# Side-chain substitutions in a minibinder for a Wickerhamomyces Roadblock/LAMTOR2 protein

The target is a Roadblock/LAMTOR2 domain-containing protein from Wickerhamomyces.

Target sequence: MLHSKNIEDVLVQGLRPVRTTSKSLLAISLITPTGAPLSSHISSQYEGDITTTKLRMFSLLAMNSYINEHGDDQEDGEEGVDDDDDVLAVEVEDYMLYLKRIKGTKFSVVLITEKDYPVGVIRLKMKNLSEAFEELSKFEYVADQ

Starting binder: SEYKRLFVMYQNVAIIFRVLQDAPGDEDIKGRTLRHAAKLKEALKNAKQTKKVKALKKEFKKLRKRALKFIEENN

Predicted structure:
Amino acid sequence: MLHSKNIEDVLVQGLRPVRTTSKSLLAISLITPTGAPLSSHISSQYEGDITTTKLRMFSLLAMNSYINEHGDDQEDGEEGVDDDDDVLAVEVEDYMLYLKRIKGTKFSVVLITEKDYPVGVIRLKMKNLSEAFEELSKFEYVADQ
Amino acid sequence: SEYKRLFVMYQNVAIIFRVLQDAPGDEDIKGRTLRHAAKLKEALKNAKQTKKVKALKKEFKKLRKRALKFIEENN
């Protein structure tokens, strides 16, 4: 049985800053197909700015954007994609929201960042997060039946 | 398409308002509800007035009225 602590540890690690930029990562959330947060972590520097209510809002907006982009495009080469590194980017006022589906699951990761955060770093982080959660989901997926 | 973008904007207002209903005293979410509604109102006025856009305007007017009433009642 996987502990919720392991999920949270992965989220916390995903928020760790990198040496290549001074731009901030504000919050991260593991979300359901409807956009509801299952587990989340808010950077200590931003706890006054990013409330759990606001994080829920961001998660729902990101998932809605994902559904509209991919639901409307399912007739356009969804099966022909040989690149599975699909990270949705949504700008909401002062922030960027990045969403990636976790391969082989119904869950997604949402990362909230400062504008102008280097996209290459985001793509690498999201790839690593998806791989980490893919391994974890092997143990939780059975319980969701 | 222009209609698809307007419809997504409508959905976003509805989502933000739903979040506000669960947190009625949240001034940040209240402000976001109002700002996103204002942006959609302007976009609908400037859009080509097809049957779909006119129908969306009707649904948006209902949503906006509900949101403004809720904000007033929880002020």

None of these binders has been made or assayed, so every structure and outcome here is a prediction.

## Across the binder's helices

The first mutant combines I16→Y, A23→V and D28→Y. In the starting binder, I16 on helix 1 lies against target M57 and L61, loop residue A23 grazes target T53, and D28 on helix 2 forms a salt bridge with target K54. The mutant ranks worse, so the starting design remains the incumbent. Y16 keeps the same partners, V23 rests on T53, and Y28 meets target K54, M57 and E93, hydrogen-bonding to E93. However, the D28 salt bridge is gone, as are binder R35's bridge to E93 and binder I29's contact with M57. These losses may outweigh the added packing.

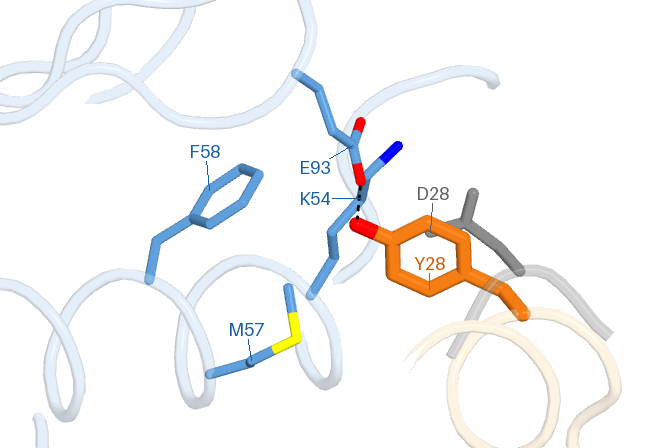
D28→Y beside target K54, M57, F58 and E93, with the old side chain in gray, the new one in orange and target residues in blue. In every panel, a dashed line is a polar contact in that particular model; the text counts only contacts that most of the models share.

Next come K4→M, Q11→Y and N12→D, all on helix 1. K4 pairs with target D72, Q11 hydrogen-bonds to target N64 and N68, and N12 bonds to N64 while touching target L61. Predicted binding is much weaker, and the mutant has no reliable placement on the target. Disturbing both amide side chains is a plausible cause, since amides can both donate and accept hydrogen bonds with the target's asparagines, but the substitutions cannot be judged separately.

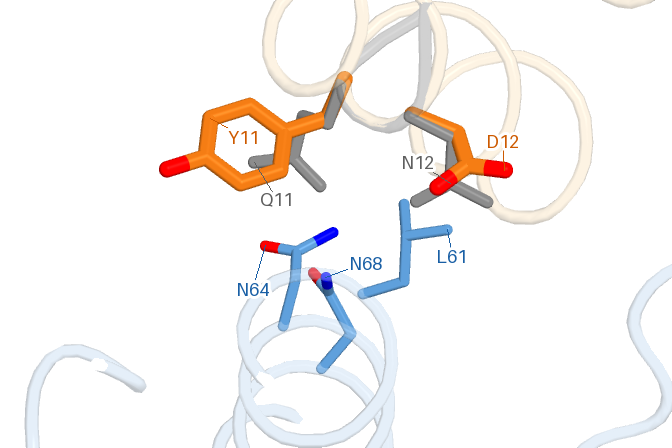
Q11→Y and N12→D, overlaid on the incumbent's pose, near target L61, N64 and N68.

E59→K reverses a charge on binder helix 3, where the glutamate has no lasting contact with the target. The substitution is predicted to stabilize the complex, and this mutant becomes the incumbent. K59 makes no lasting contact either, so the interface does not explain the gain. An effect on the binder's own helices or overall charge is possible.

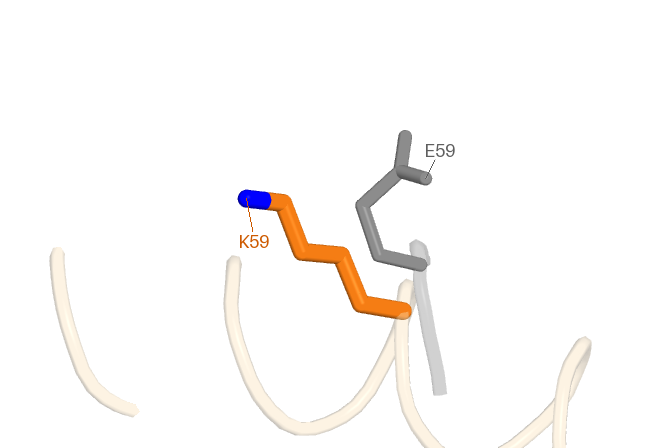
E59→K, with no target residue near enough to be drawn.

## The target's M57, L60 and L61 patch

I15→Y, D26→I and R32→K are tried together. I15 sits against target L60, L61 and N64, and loop residue D26 brushes T53. R32 touches target M57 and forms a salt bridge with E93, but also lies near the like-charged K54. This mutant ranks far worse and yields no trustworthy docked structure. A tyrosine may be too large and polar for the leucine surface under position 15, though the other substitutions could contribute.

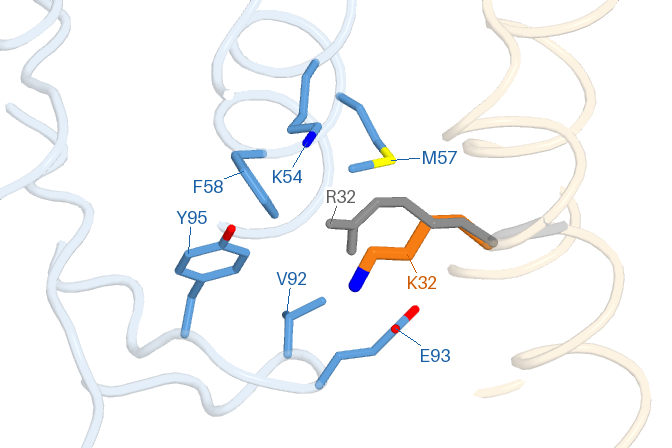
R32→K, superimposed on the incumbent's pose, with target K54, M57, V92 and E93.

The following mutant carries N12→L, I16→L and D28→E. N12 and I16 share target L61, with N12 also bonded to N64 and I16 touching M57, while D28 pairs with target K54. The set is predicted to destabilize the complex greatly, leaving the binding mode uncertain. Leucine cannot replace N12's hydrogen bond, and the other two substitutions preserve chemistry while changing shape or reach, which may matter in a close fit.

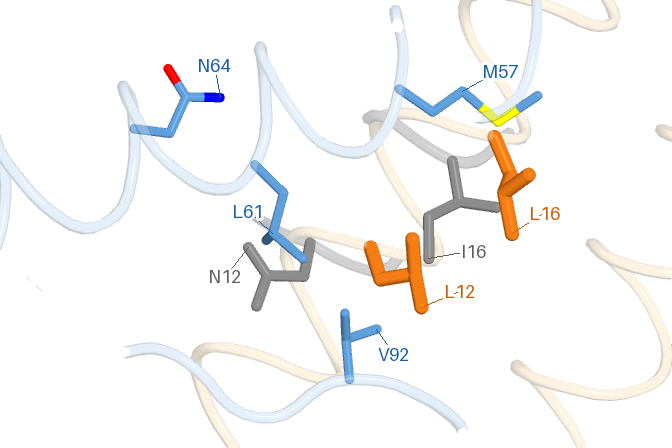
N12→L and I16→L beside target M57, L61 and N64.

## Helix 1 and the target's N64 and N68

V8→H and Q11→H are combined with I16→L. V8 rests on target N68, Q11 bonds to N64 and N68, and I16 covers M57 and L61. The result ranks far below the incumbent, with no dependable pose. Histidine can form hydrogen bonds, but its rigid ring may not reproduce glutamine's reach to both asparagines. I16→L recurs here, so it too remains a suspect.

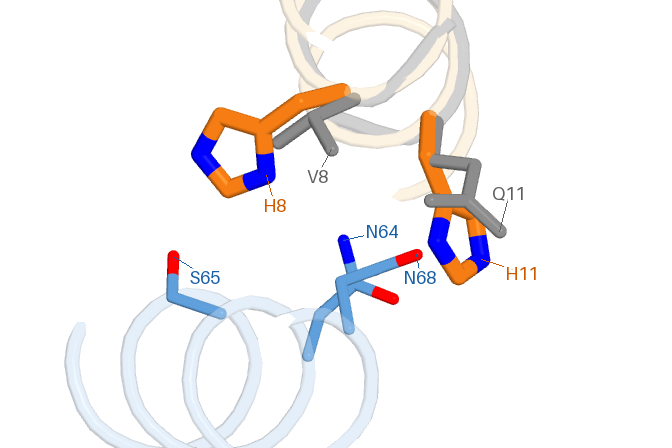
V8→H and Q11→H, laid over the incumbent's pose, near target N64, S65 and N68.

Another mutant brings together Q11→L, D22→A and K39→R. Q11 links target N64 and N68, D22 forms a salt bridge with target R56, and K39 on helix 2 has no regular partner. It is predicted to bind much more weakly, and its position on the target is unresolved. Neither leucine nor alanine can make the polar contacts of the residue it replaces, so helix 1 probably loses anchors toward both ends.

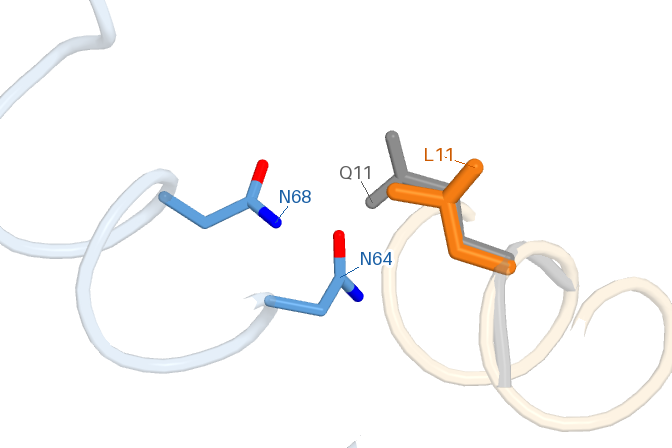
Q11→L, placed on the incumbent's pose, beside target N64 and N68.

V8→F, on its own, enlarges the side chain that rests on target N68. It ranks worse. F8 spreads over target N64, S65 and N68, but binder Q11 loses its hydrogen bonds to both asparagines, and binder K4 loses one to the N68 backbone. The ring appears to gain surface contact by disrupting the polar network beside it.

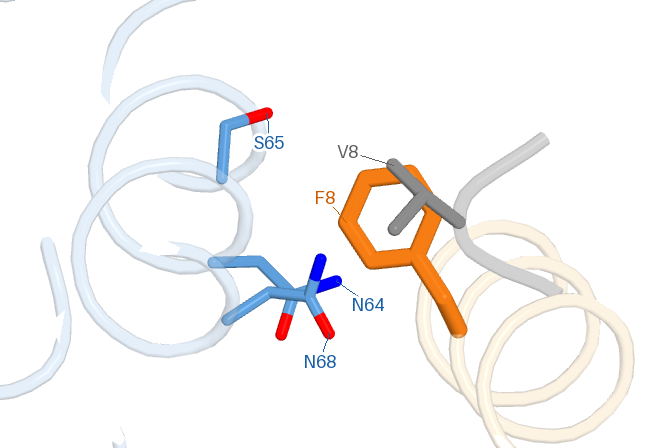
V8→F against target N64, S65 and N68.

F7→L alters the neighboring helix 1 position, where phenylalanine does not consistently touch the target. The prediction is a destabilized complex. L7 does not engage the target either, so the contacts offer no explanation. F7 may help support the binder's own fold.

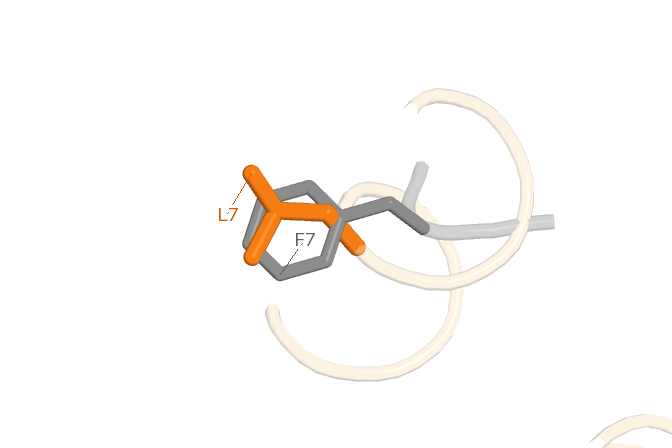
F7→L, with no target residue within drawing distance.

## Around the target's M57 and E93

V19→I, D22→W and I29→F all add bulk. V19 lies on target M57, D22 pairs with R56, and I29 on helix 2 contacts T53 and M57. The mutant ranks far worse, and no convincing arrangement of the two proteins emerges. Tryptophan cannot keep the salt bridge, and larger side chains from both helices may crowd M57.

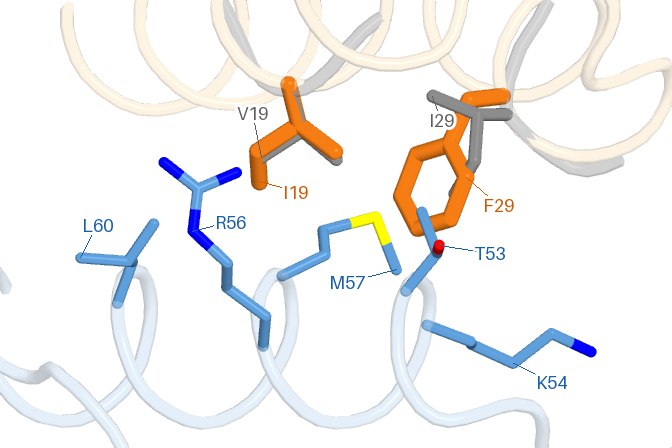
V19→I and I29→F, overlaid on the incumbent's pose, around target T53, R56, M57 and L60.

The next substitutions are V8→A, R35→Y and H36→K. V8 touches target N68, while on helix 2, R35 forms a salt bridge and H36 a hydrogen bond with target E93. Together they are predicted to destabilize the complex severely. A8 only skims N64 and N68, and neither Y35 nor K36 holds on to the target. Contact thins on both helices, which probably accounts for the drop. Lysine's positive charge is apparently not enough to engage E93 from position 36.

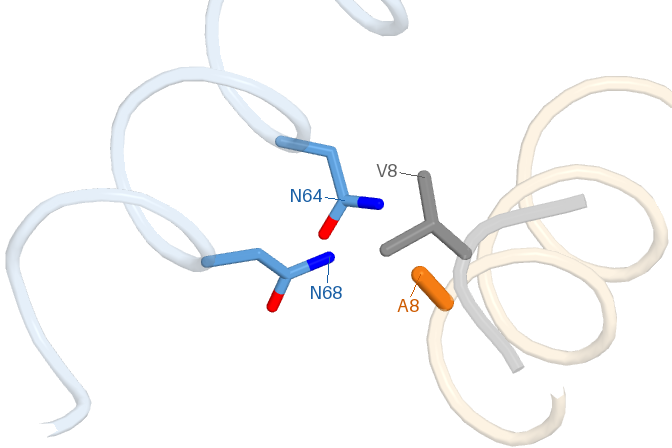
V8→A next to target N64 and N68.

I15→F comes with D28→S and K39→L. I15 contacts target L60, L61 and N64, D28 pairs with K54, and K39 has no stable partner. Predicted binding is far weaker, with no well-defined pose. Serine gives up the charge that complements K54. Phenylalanine lacks the hydroxyl of the earlier tyrosine, so if position 15 is responsible in both mutants, size or shape is a likelier problem than polarity.

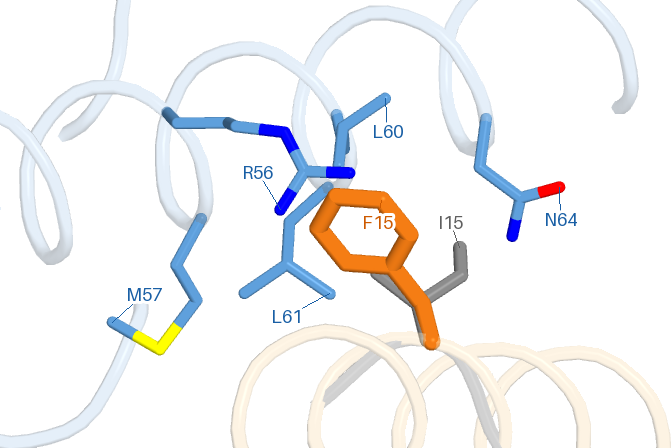
I15→F, superimposed on the incumbent's pose, near target L60, L61 and N64.

A further mutant has I15→Q, V19→S and R32→K. I15 and V19 cover the target's nonpolar L60, L61 and M57, and R32 reaches M57 and E93. It ranks far worse and cannot be placed with any certainty. Polar side chains at 15 and 19 would be poor partners for leucine and methionine, which likely weakens the hydrophobic center of the interface. The share due to R32→K is unknown.

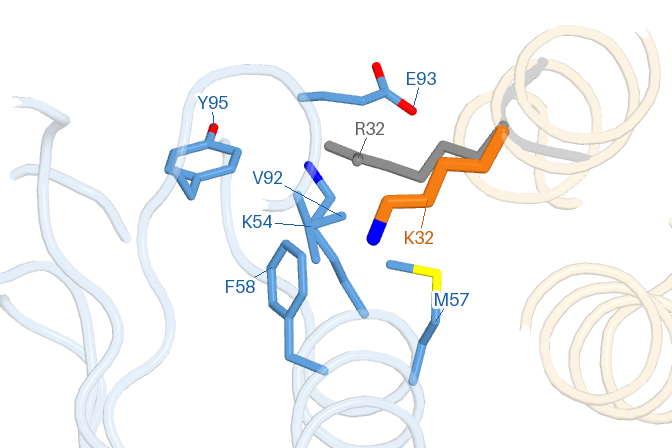
R32→K, laid onto the incumbent's pose, among target K54, M57, V92 and E93.

D28→W changes only the residue paired with target K54. This mutant is predicted to bind more weakly. W28 lies across target K54, M57 and F58, and binder D26 gains a hydrogen bond to T53, but the salt bridge disappears along with binder H36's bond to E93. As with tyrosine here, aromatic packing does not seem to repay the lost polar contacts.

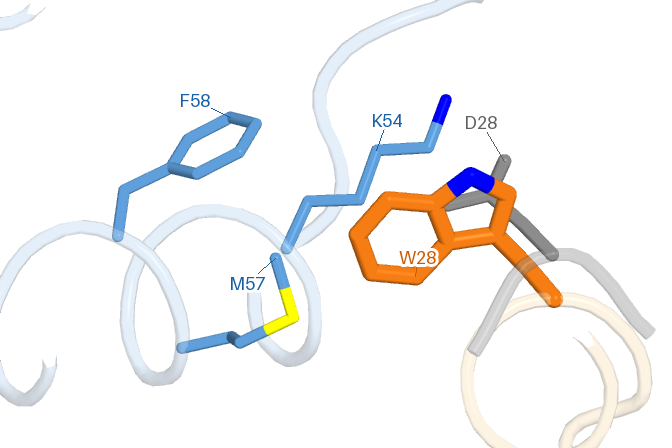
D28→W beside target K54, M57 and F58.

V19→M lengthens the side chain resting on target M57. The substitution is predicted to destabilize the complex sharply, and the model finds no credible binding mode. Because this is the only change, it shows that hydrophobicity alone does not suffice at position 19. The site probably needs valine's compact, branched shape.

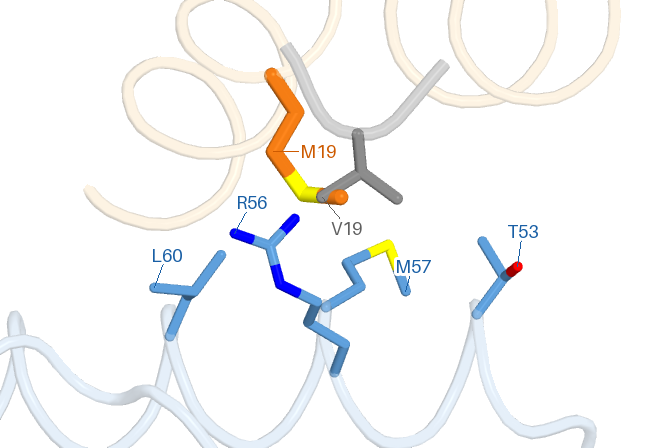
V19→M near target T53, R56, M57 and L60.

## The target's K54, L61, V92 and E93

R32→Y, H36→F and K39→R fall on successive turns of helix 2. R32 touches target M57 and pairs with E93 while sitting close to the positive K54, H36 hydrogen-bonds to E93, and K39 has no persistent contact. The mutant is predicted to bind much more tightly and becomes the incumbent, retaining K59. Y32 lies against target K54, M57 and E93, F36 rests on V92, and R39 forms a salt bridge with E93. A likely reading is that moving the E93 charge pair to position 39 relieves repulsion from K54 while the rings add nonpolar contact. No substitution can take sole credit, and K39→R appeared earlier in a mutant that ranked far worse.

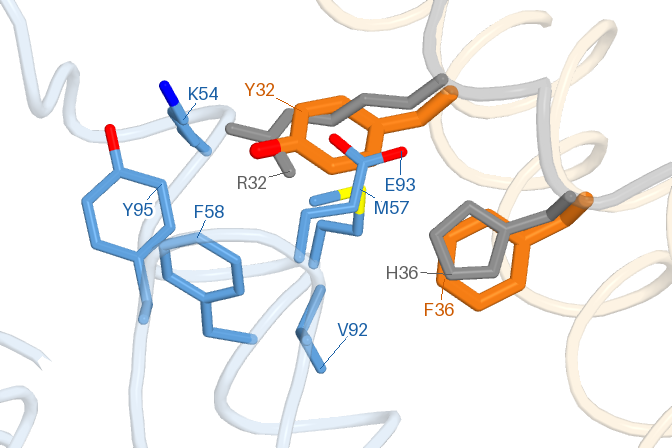
R32→Y and H36→F with target K54, M57, V92 and E93.

On this background, N12→R replaces the amide that touches target L61 and bonds to N64. The ranking is essentially unchanged, and the incumbent keeps N12. R12 still contacts L61 and hydrogen-bonds to target S65 instead. Elsewhere, binder F36 gains contact with E93, K4 loses contact with N68, and D28 comes near the like-charged target D49. One hydrogen bond seems able to stand in for the other.

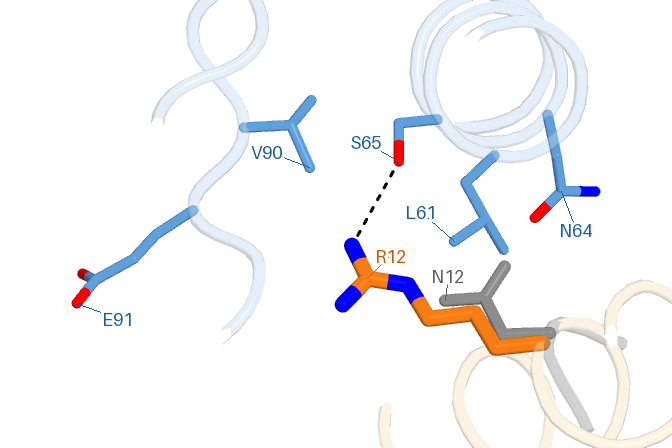
N12→R beside target L61, N64 and S65.

V19→D, D28→E and Y32→M are applied together. V19 touches target M57, D28 pairs with K54, and Y32 spans K54, M57 and E93. This mutant ranks far worse. D19 forms a salt bridge with target R56, but binder D22 loses its own. E28 leaves K54 for target T51 and T53, while M32 touches M57 and F58. Binder F36 gains contact with L61 and E93, whereas I29 stops packing against M57 and R39 against E93. Placing a charge beside M57 and abandoning K54 probably cost more than the new contacts return.

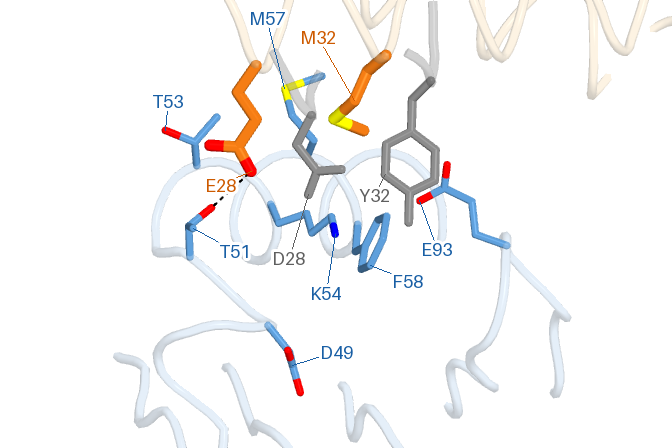
Y32→M and D28→E near target T51, T53, K54, M57 and F58.

## The interface as a whole

The best design carries R32→Y, H36→F, K39→R and E59→K. It ranks far better than the start, and its interface is predicted with confidence.

Final binder: SEYKRLFVMYQNVAIIFRVLQDAPGDEDIKGYTLRFAARLKEALKNAKQTKKVKALKKKFKKLRKRALKFIEENN

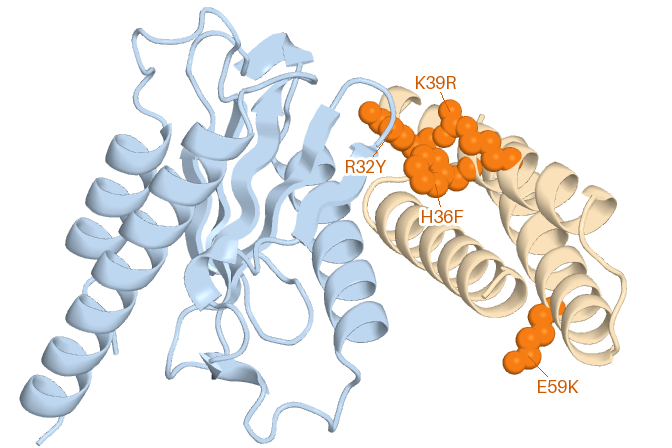
The final complex, with the target in pale blue, the binder in pale orange and side chains that differ from the start as orange spheres.

The predictions favor a closely fitted nonpolar center, with binder I15, I16, V19 and I29 covering target M57, L60 and L61. The evidence is clearest for valine at 19, since the other positions were changed only in combinations.

Around that center, they favor matched polar partners. Binder Q11 bonds to target N64 and N68, with the modest bulk of V8 beside it. Position 12 accepts asparagine or arginine, each touching L61 and making a hydrogen bond. Aspartates at 22 and 28 complement target R56 and K54.

On helix 2, the favored combination is aromatic Y32 over target K54 and M57, F36 on V92, and arginines at 35 and 39 paired with E93. Away from the interface, the predictions prefer F7 and K59, for reasons the contacts do not reveal.

They disfavor bulkier or polar residues in the center, rings at 8 or 28 that displace hydrogen bonds or salt bridges, and probably a positive charge at 32 next to target K54.